The starting design was a 94-residue minibinder that lay along an exposed strand of its target, a bacterial clan AA aspartic protease. All complexes described here were modelled, and every binding outcome is a prediction drawn from them, not a measurement.

Target: MSKNGVGHFQTKGSLNGRPISVLIDTGASSTVFNFNLAREMNLPMTKLSMFGGGAGAAKLEIHQIQDARFVVGNVAPQIRALLAIDLTHVNQAGALKGLLPIDAVLGADALETHAAVIDYGSSSLYLKI

Starting binder: MKEYLATFTFEDGSTNVRKVKAKDAIDAFEKIDKIFEEDPELNKYSRENVSVEIFYKSENGELNRLFVPKGFLPSKESISDFLKNAKVINLSEQ

Structure prediction before any mutation:
Amino acid sequence: MSKNGVGHFQTKGSLNGRPISVLIDTGASSTVFNFNLAREMNLPMTKLSMFGGGAGAAKLEIHQIQDARFVVGNVAPQIRALLAIDLTHVNQAGALKGLLPIDAVLGADALETHAAVIDYGSSSLYLKI
Amino acid sequence: MKEYLATFTFEDGSTNVRKVKAKDAIDAFEKIDKIFEEDPELNKYSRENVSVEIFYKSENGELNRLFVPKGFLPSKESISDFLKNAKVINLSEQ
């Protein structure tokens, strides 16, 4: 496929069995879930006293999901903290580019824990279990 | 044998490029790991602070890459076991 349309992969996952869309993002330091989805699902959450985002980004409240099972493809990645932030701005920006909304971002925390290798030629993500 | 280009990116933002001829991506990883171990320009950096991209030409002629996130460059012994035992997720499915 073309490099101009595929900077990041979107793939299928689940959160407590609910189908979700997951963005694979090697540039994201943490795995995060859309806060609005976690709230809709009534997941127990604790608000943290810190804010997310990069340099120059708007402050976003961070919550920790207390108990949930996250699966990507056929793998339940080990993640120290399941974080939730409002992904509305990400999904609005993606929609302008014709991208489908995402429910979660699989970030470097999970990718490094599992010694991930991404083969862009075969569209494969290899994870050490 | 195919030609693979490995680009190492270090914590100070510098890069270094090496060429290897290899039968496949596994063979390329093994050769690149050996190059890292044997080259003082590369191994003066900790493996945890190095990322690597391996570029190759696929069967259909397109340039493709393998990406290994920063903080991991597998040892020689673990590469074969990693690929044999890794769980594989197909990212192209809807």

The binder's Lys87, Ile89 and Leu91 made backbone hydrogen bonds with target Leu127, Leu125 and Ser123, while their side chains covered a largely hydrophobic surface. In a second patch, binder Arg65 and Phe67 paired with the backbone of target Tyr120 and Ile118, and binder Tyr56 hydrogen-bonded to target Asp119.

## Mutant 1: Y56L and I89M

At a glance, Y56L with I89M seemed to hurt predicted binding. The complex could not be modelled with confidence, so the new contacts are unknown. Leucine lacks the hydroxyl that Tyr56 offered target Asp119, and methionine is more flexible than the isoleucine that sat against target Val72, Val75 and Leu125. Either could have mattered.

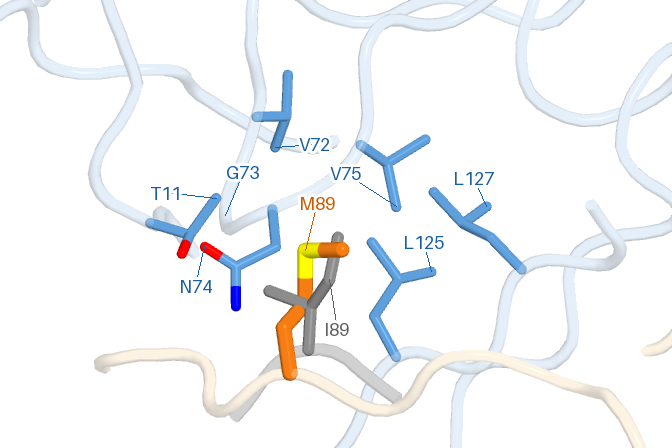
I89M near target Val72, Val75 and Leu125, with the old side chain gray, the new one orange and target residues blue. Throughout, dashed lines are the polar contacts of just the one model drawn; a bond that most other predictions lack is treated as absent in the text.

## Mutant 2: K2N and V88K

Built from the starting design, the K2N and V88K mutant was predicted to be much the stronger binder, and became the incumbent. Position 2 had no lasting target contact before or after. Val88 had touched target Tyr126, and the longer lysine also reached Ser124, plausibly suiting this partly polar surface. That points to V88K, though neither mutation was tested alone.

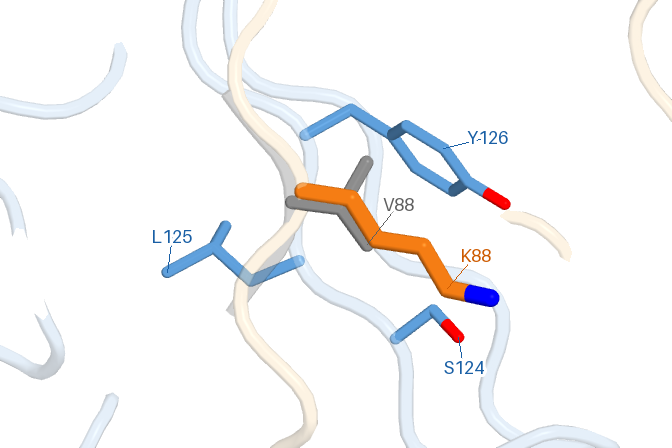
V88K beside target Ser124, Leu125 and Tyr126.

## Mutant 3: K87M and N90H

K87M with N90H merited a look because it impaired predicted binding. Met87 kept lysine's contacts with target Val75, Leu127 and Ile129, and position 90, previously marginal, gained a backbone hydrogen bond to target Thr11. These contacts do not explain the decline, though lysine's charge may have been useful.

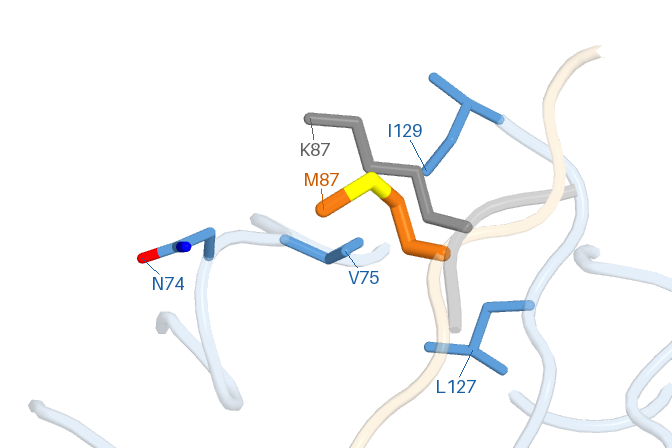
K87M among target Asn74, Val75, Leu127 and Ile129.

## Mutant 4: R65I and I89F

The R65I and I89F mutant was expected to bind far more weakly than the incumbent. Ile65 preserved arginine's contacts with target Tyr120, while Phe89 added target Gly73 and Leu127 to isoleucine's partners. The ring may have been too bulky, or arginine's long, charged side chain may have been missed.

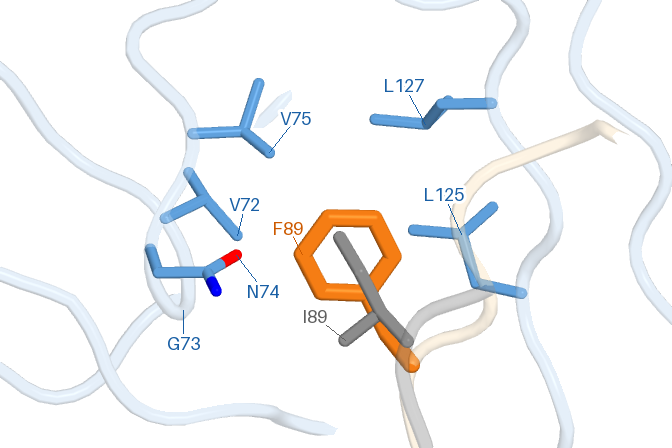
I89F against target Val72, Gly73, Val75, Leu125 and Leu127.

## Mutant 5: R65I and N85L

For R65I with N85L, the predicted outcome was a large loss of affinity. Ile65 again held target Tyr120, but Leu85 gave up Asn85's backbone hydrogen bond to target Ile129 and found no stable partner. That may have frayed the strand pairing, although R65I was equally suspect.

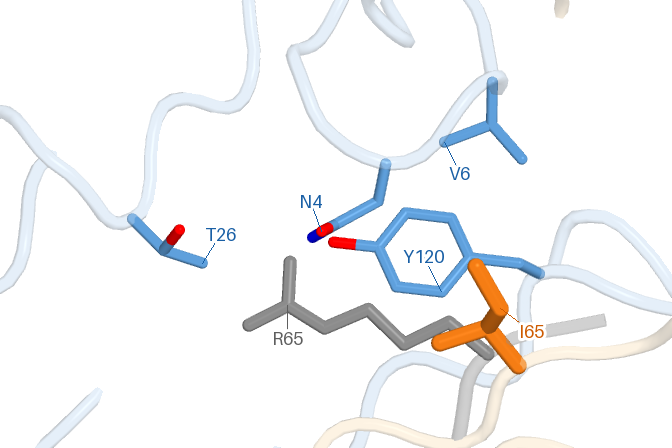
R65I near target Val6, Thr26 and Tyr120.

## Mutant 6: F67Y and L91K

On a quick reading, F67Y with L91K appeared to weaken modelled binding. Tyr67 met target Thr26 and Ile118 as phenylalanine had. Lys91 retained target Phe9 and Ser123 but lost leucine's packing against Thr11, Ser124 and Leu125, suggesting that a charged side chain fitted this pocket poorly.

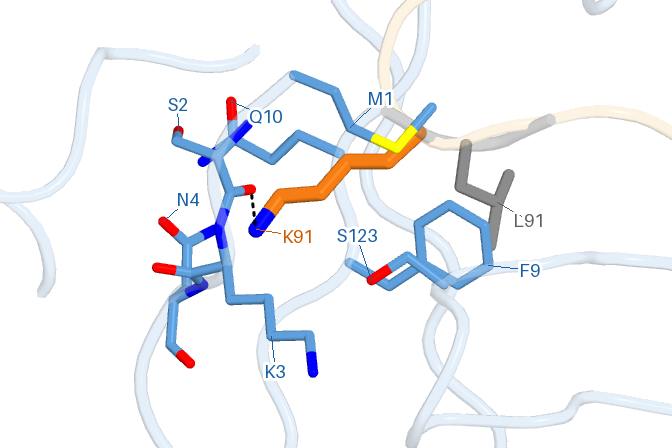
L91K near target Phe9, Gln10 and Ser123.

## Mutant 7: R65F and L91I

Made from the incumbent, the R65F and L91I mutant was computed to be much the weaker binder. Phe65 kept target Tyr120 and added Val6, whereas Ile91 no longer reached target Leu125. Leucine's shape may therefore matter as well as its hydrophobicity, but removing Arg65 could also account for the drop.

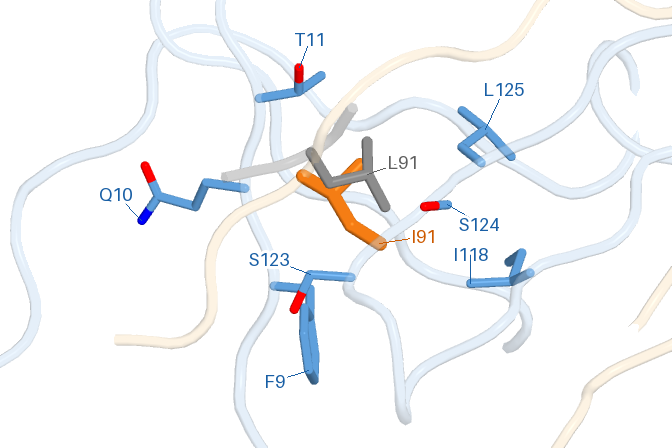
L91I among target Phe9, Thr11, Ser123 and Leu125.

## Mutant 8: F67W and A86D

F67W with A86D was notable for reducing predicted binding. Trp67 kept target Thr26 and Ile118 and extended to Leu111, while Asp86, like alanine, only grazed target Tyr126, Leu127 and Lys128. The contacts gave no clear cause; the larger ring or aspartate's low strand propensity may have contributed.

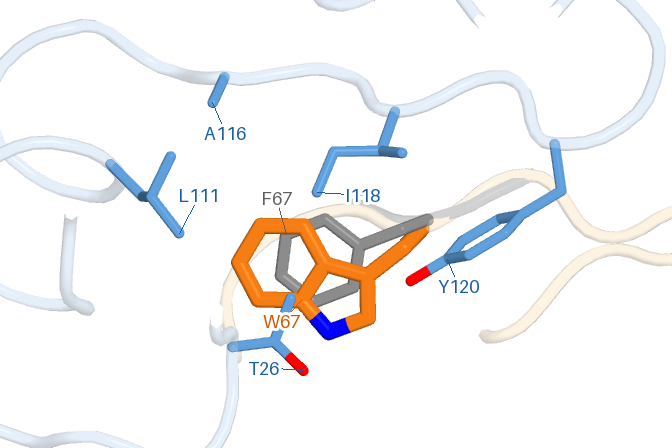
F67W beside target Thr26, Leu111 and Ile118.

## Mutant 9: K88R and L91E

With K88R and L91E, the expectation was weaker binding than the incumbent's. Arg88 added a hydrogen bond to target Ser124. Glu91 hydrogen-bonded to target Ser2 and Ser123 but abandoned leucine's packing on Phe9, Thr11, Ser124 and Leu125. The polar gains apparently did not repay the lost burial.

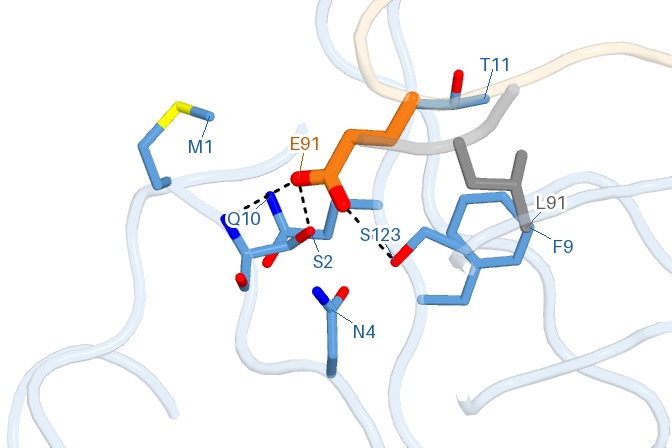
L91E near target Ser2, Phe9, Thr11 and Ser123.

## Mutant 10: K87Q and K88R

The prediction for K87Q with K88R was a loss of affinity. Both residues kept the lysines' contacts and added hydrogen bonds, Gln87 to target Asn74 and Arg88 to target Ser124. The contacts leave the loss unexplained, though exposed hydrogen bonds often earn little because water competes for them.

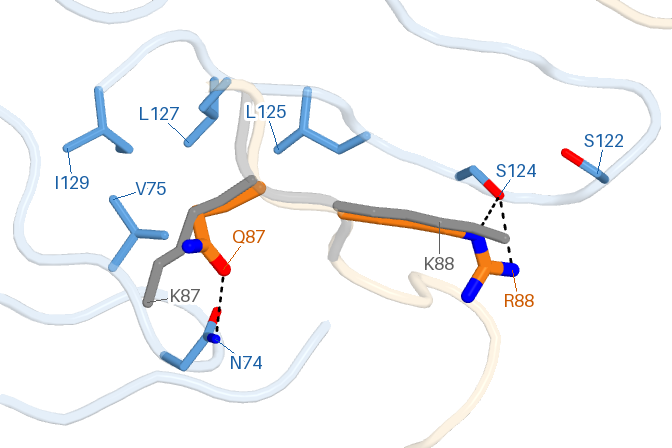
K87Q and K88R with target Asn74, Val75, Ser124 and Ile129.

## Mutant 11: R65F and P69S

A first look at R65F with P69S suggested severe harm to predicted binding. Phe65 lost arginine's backbone hydrogen bond to target Tyr120 and merely brushed that residue. Ser69 kept target Ala115 but not Ala116. Without proline's rigidity, this stretch of the binder may have loosened.

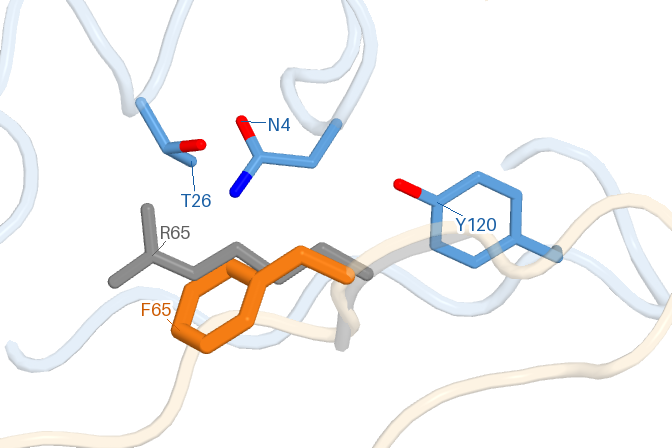
R65F near target Thr26 and Tyr120, with the old binder laid onto the new pose.

## Mutant 12: F29W and Y56L

Derived from the incumbent, the F29W and Y56L mutant was modelled as a far weaker binder. Trp29 rested on target Val117 as phenylalanine had, but Leu56 lost both the hydrogen bond and the packing that tyrosine made with target Asp119. Depriving that carboxylate of a partner is a plausible cause, although tryptophan's bulk cannot be excluded.

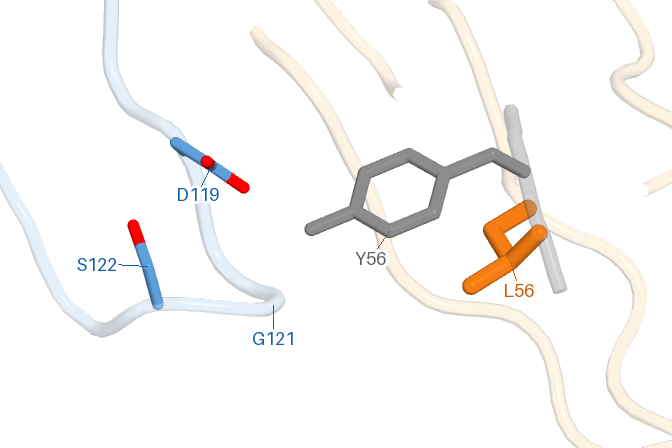
Y56L near target Asp119, Gly121 and Ser122.

## Mutant 13: N85I and K87R

N85I with K87R deserved attention because it lowered computed affinity. Arg87 added packing and a hydrogen bond at target Asn74, but Ile85 lost asparagine's backbone bond to target Ile129. Binder Tyr56 also let go of target Asp119, and these losses may have outweighed the gains.

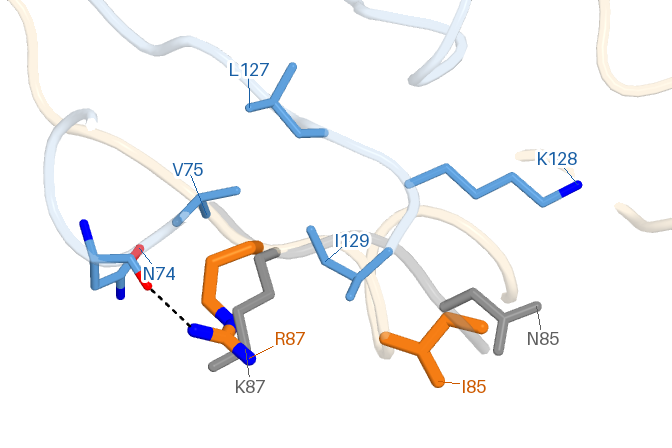
K87R and N85I with target Asn74, Val75 and Ile129.

## Mutant 14: N49D and N64L

The N49D and N64L mutant was expected to bind far more strongly than the incumbent, and replaced it, carrying K2N and V88K along. Position 49 had no persistent target contact in either form. Asn64 had lain against target Gly121, whereas Leu64 met Met1 and Tyr120, natural partners for a hydrophobic side chain.

The pose also shifted. Binder Tyr4 took over the bond to target Asp119 from binder Tyr56, binder Asn2 bonded to the backbone of target Gly121, and binder Arg65 lost its backbone bond to target Tyr120. The gain may reflect this whole rearrangement, and cannot be assigned to one mutation.

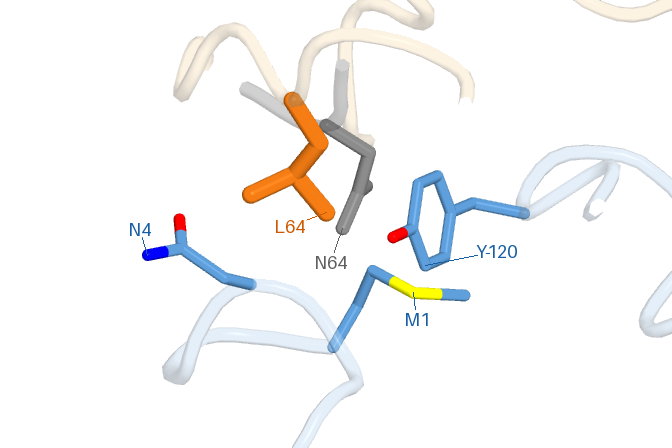
N64L near target Met1 and Tyr120, with the old binder laid onto the new pose.

## Mutant 15: K87Y and E93Y

In brief, K87Y with E93Y seemed to damage predicted binding badly. Tyr87 added hydrogen bonds to target Asn74, and Tyr93 spread from target Phe9 onto Lys3, Gly7 and His8. However, binder Asn2 and Tyr4 lost their bonds to target Gly121 and Asp119, so accommodating the rings may have disturbed the other patch.

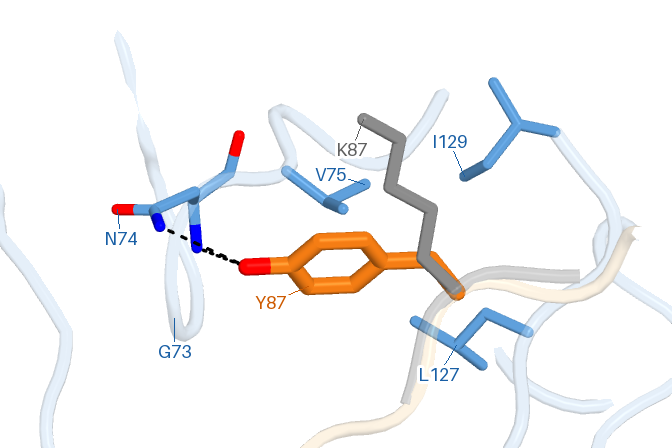
K87Y among target Asn74, Val75, Leu127 and Ile129.

## Mutant 16: D81W and N85Y

For D81W with N85Y, the computed outcome was a steep fall in affinity. Asp81's salt bridge to target Lys128 gave way to tryptophan packing on target Ala115 and Lys128. Tyr85 lost asparagine's backbone bond to target Ile129 and made only glancing contact. The target's C-terminus appeared to prefer small polar partners.

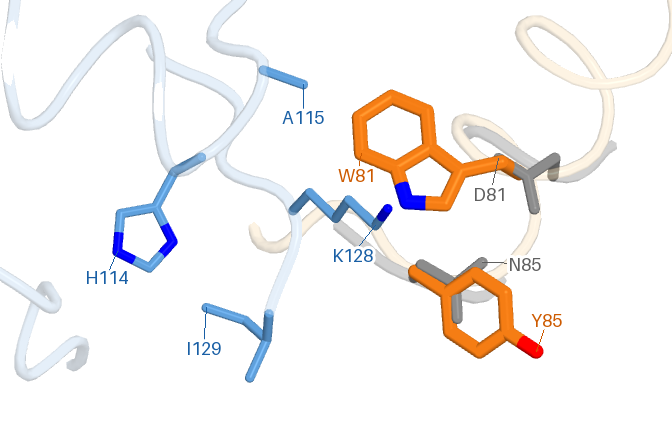
N85Y and D81W near target Ala115, Lys128 and Ile129.

## What the predictions favored

The best design overall was mutant 14, which differed from the start by K2N, N49D, N64L and V88K. It was predicted to bind far better, through a confidently modelled interface.

Final binder: MNEYLATFTFEDGSTNVRKVKAKDAIDAFEKIDKIFEEDPELNKYSREDVSVEIFYKSENGELLRLFVPKGFLPSKESISDFLKNAKKINLSEQ

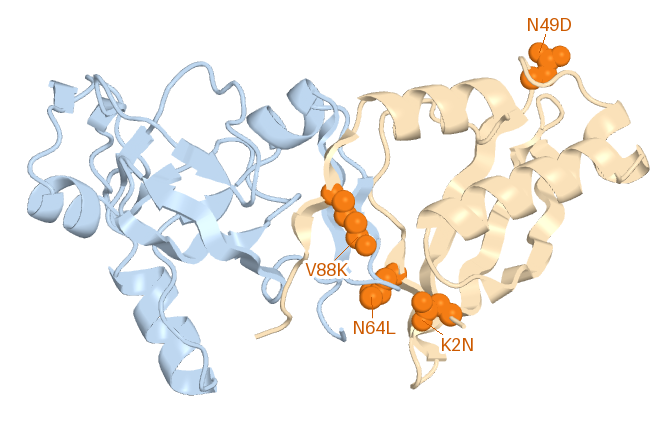
The final complex, with the target pale blue, the binder pale orange and side chains that differ from the start as orange spheres.

Because mutations came in pairs, preferences at single positions are inferences. The predictions favored a binder strand paired with target Ser123 through Ile129, with Ile89 and Leu91 filling hydrophobic sites and lysines at 87 and 88. At the target's C-terminus, they favored binder Asp81 opposite target Lys128, and binder Asn85, whose backbone bond vanished with every replacement.

In the second patch, they favored Leu64, Phe67 and a binder tyrosine bonded to target Asp119. Binder Arg65 also looked worth keeping: every mutant without it fell sharply, although all preceded the pose shift and the contacts showed no common cause.

The predictions disfavored mutants with charge at binder position 91, hydrophobic residues at 85, or larger aromatic side chains across the interface. Added contacts and hydrogen bonds were a poor guide on their own, since many accompanied weaker predicted binding.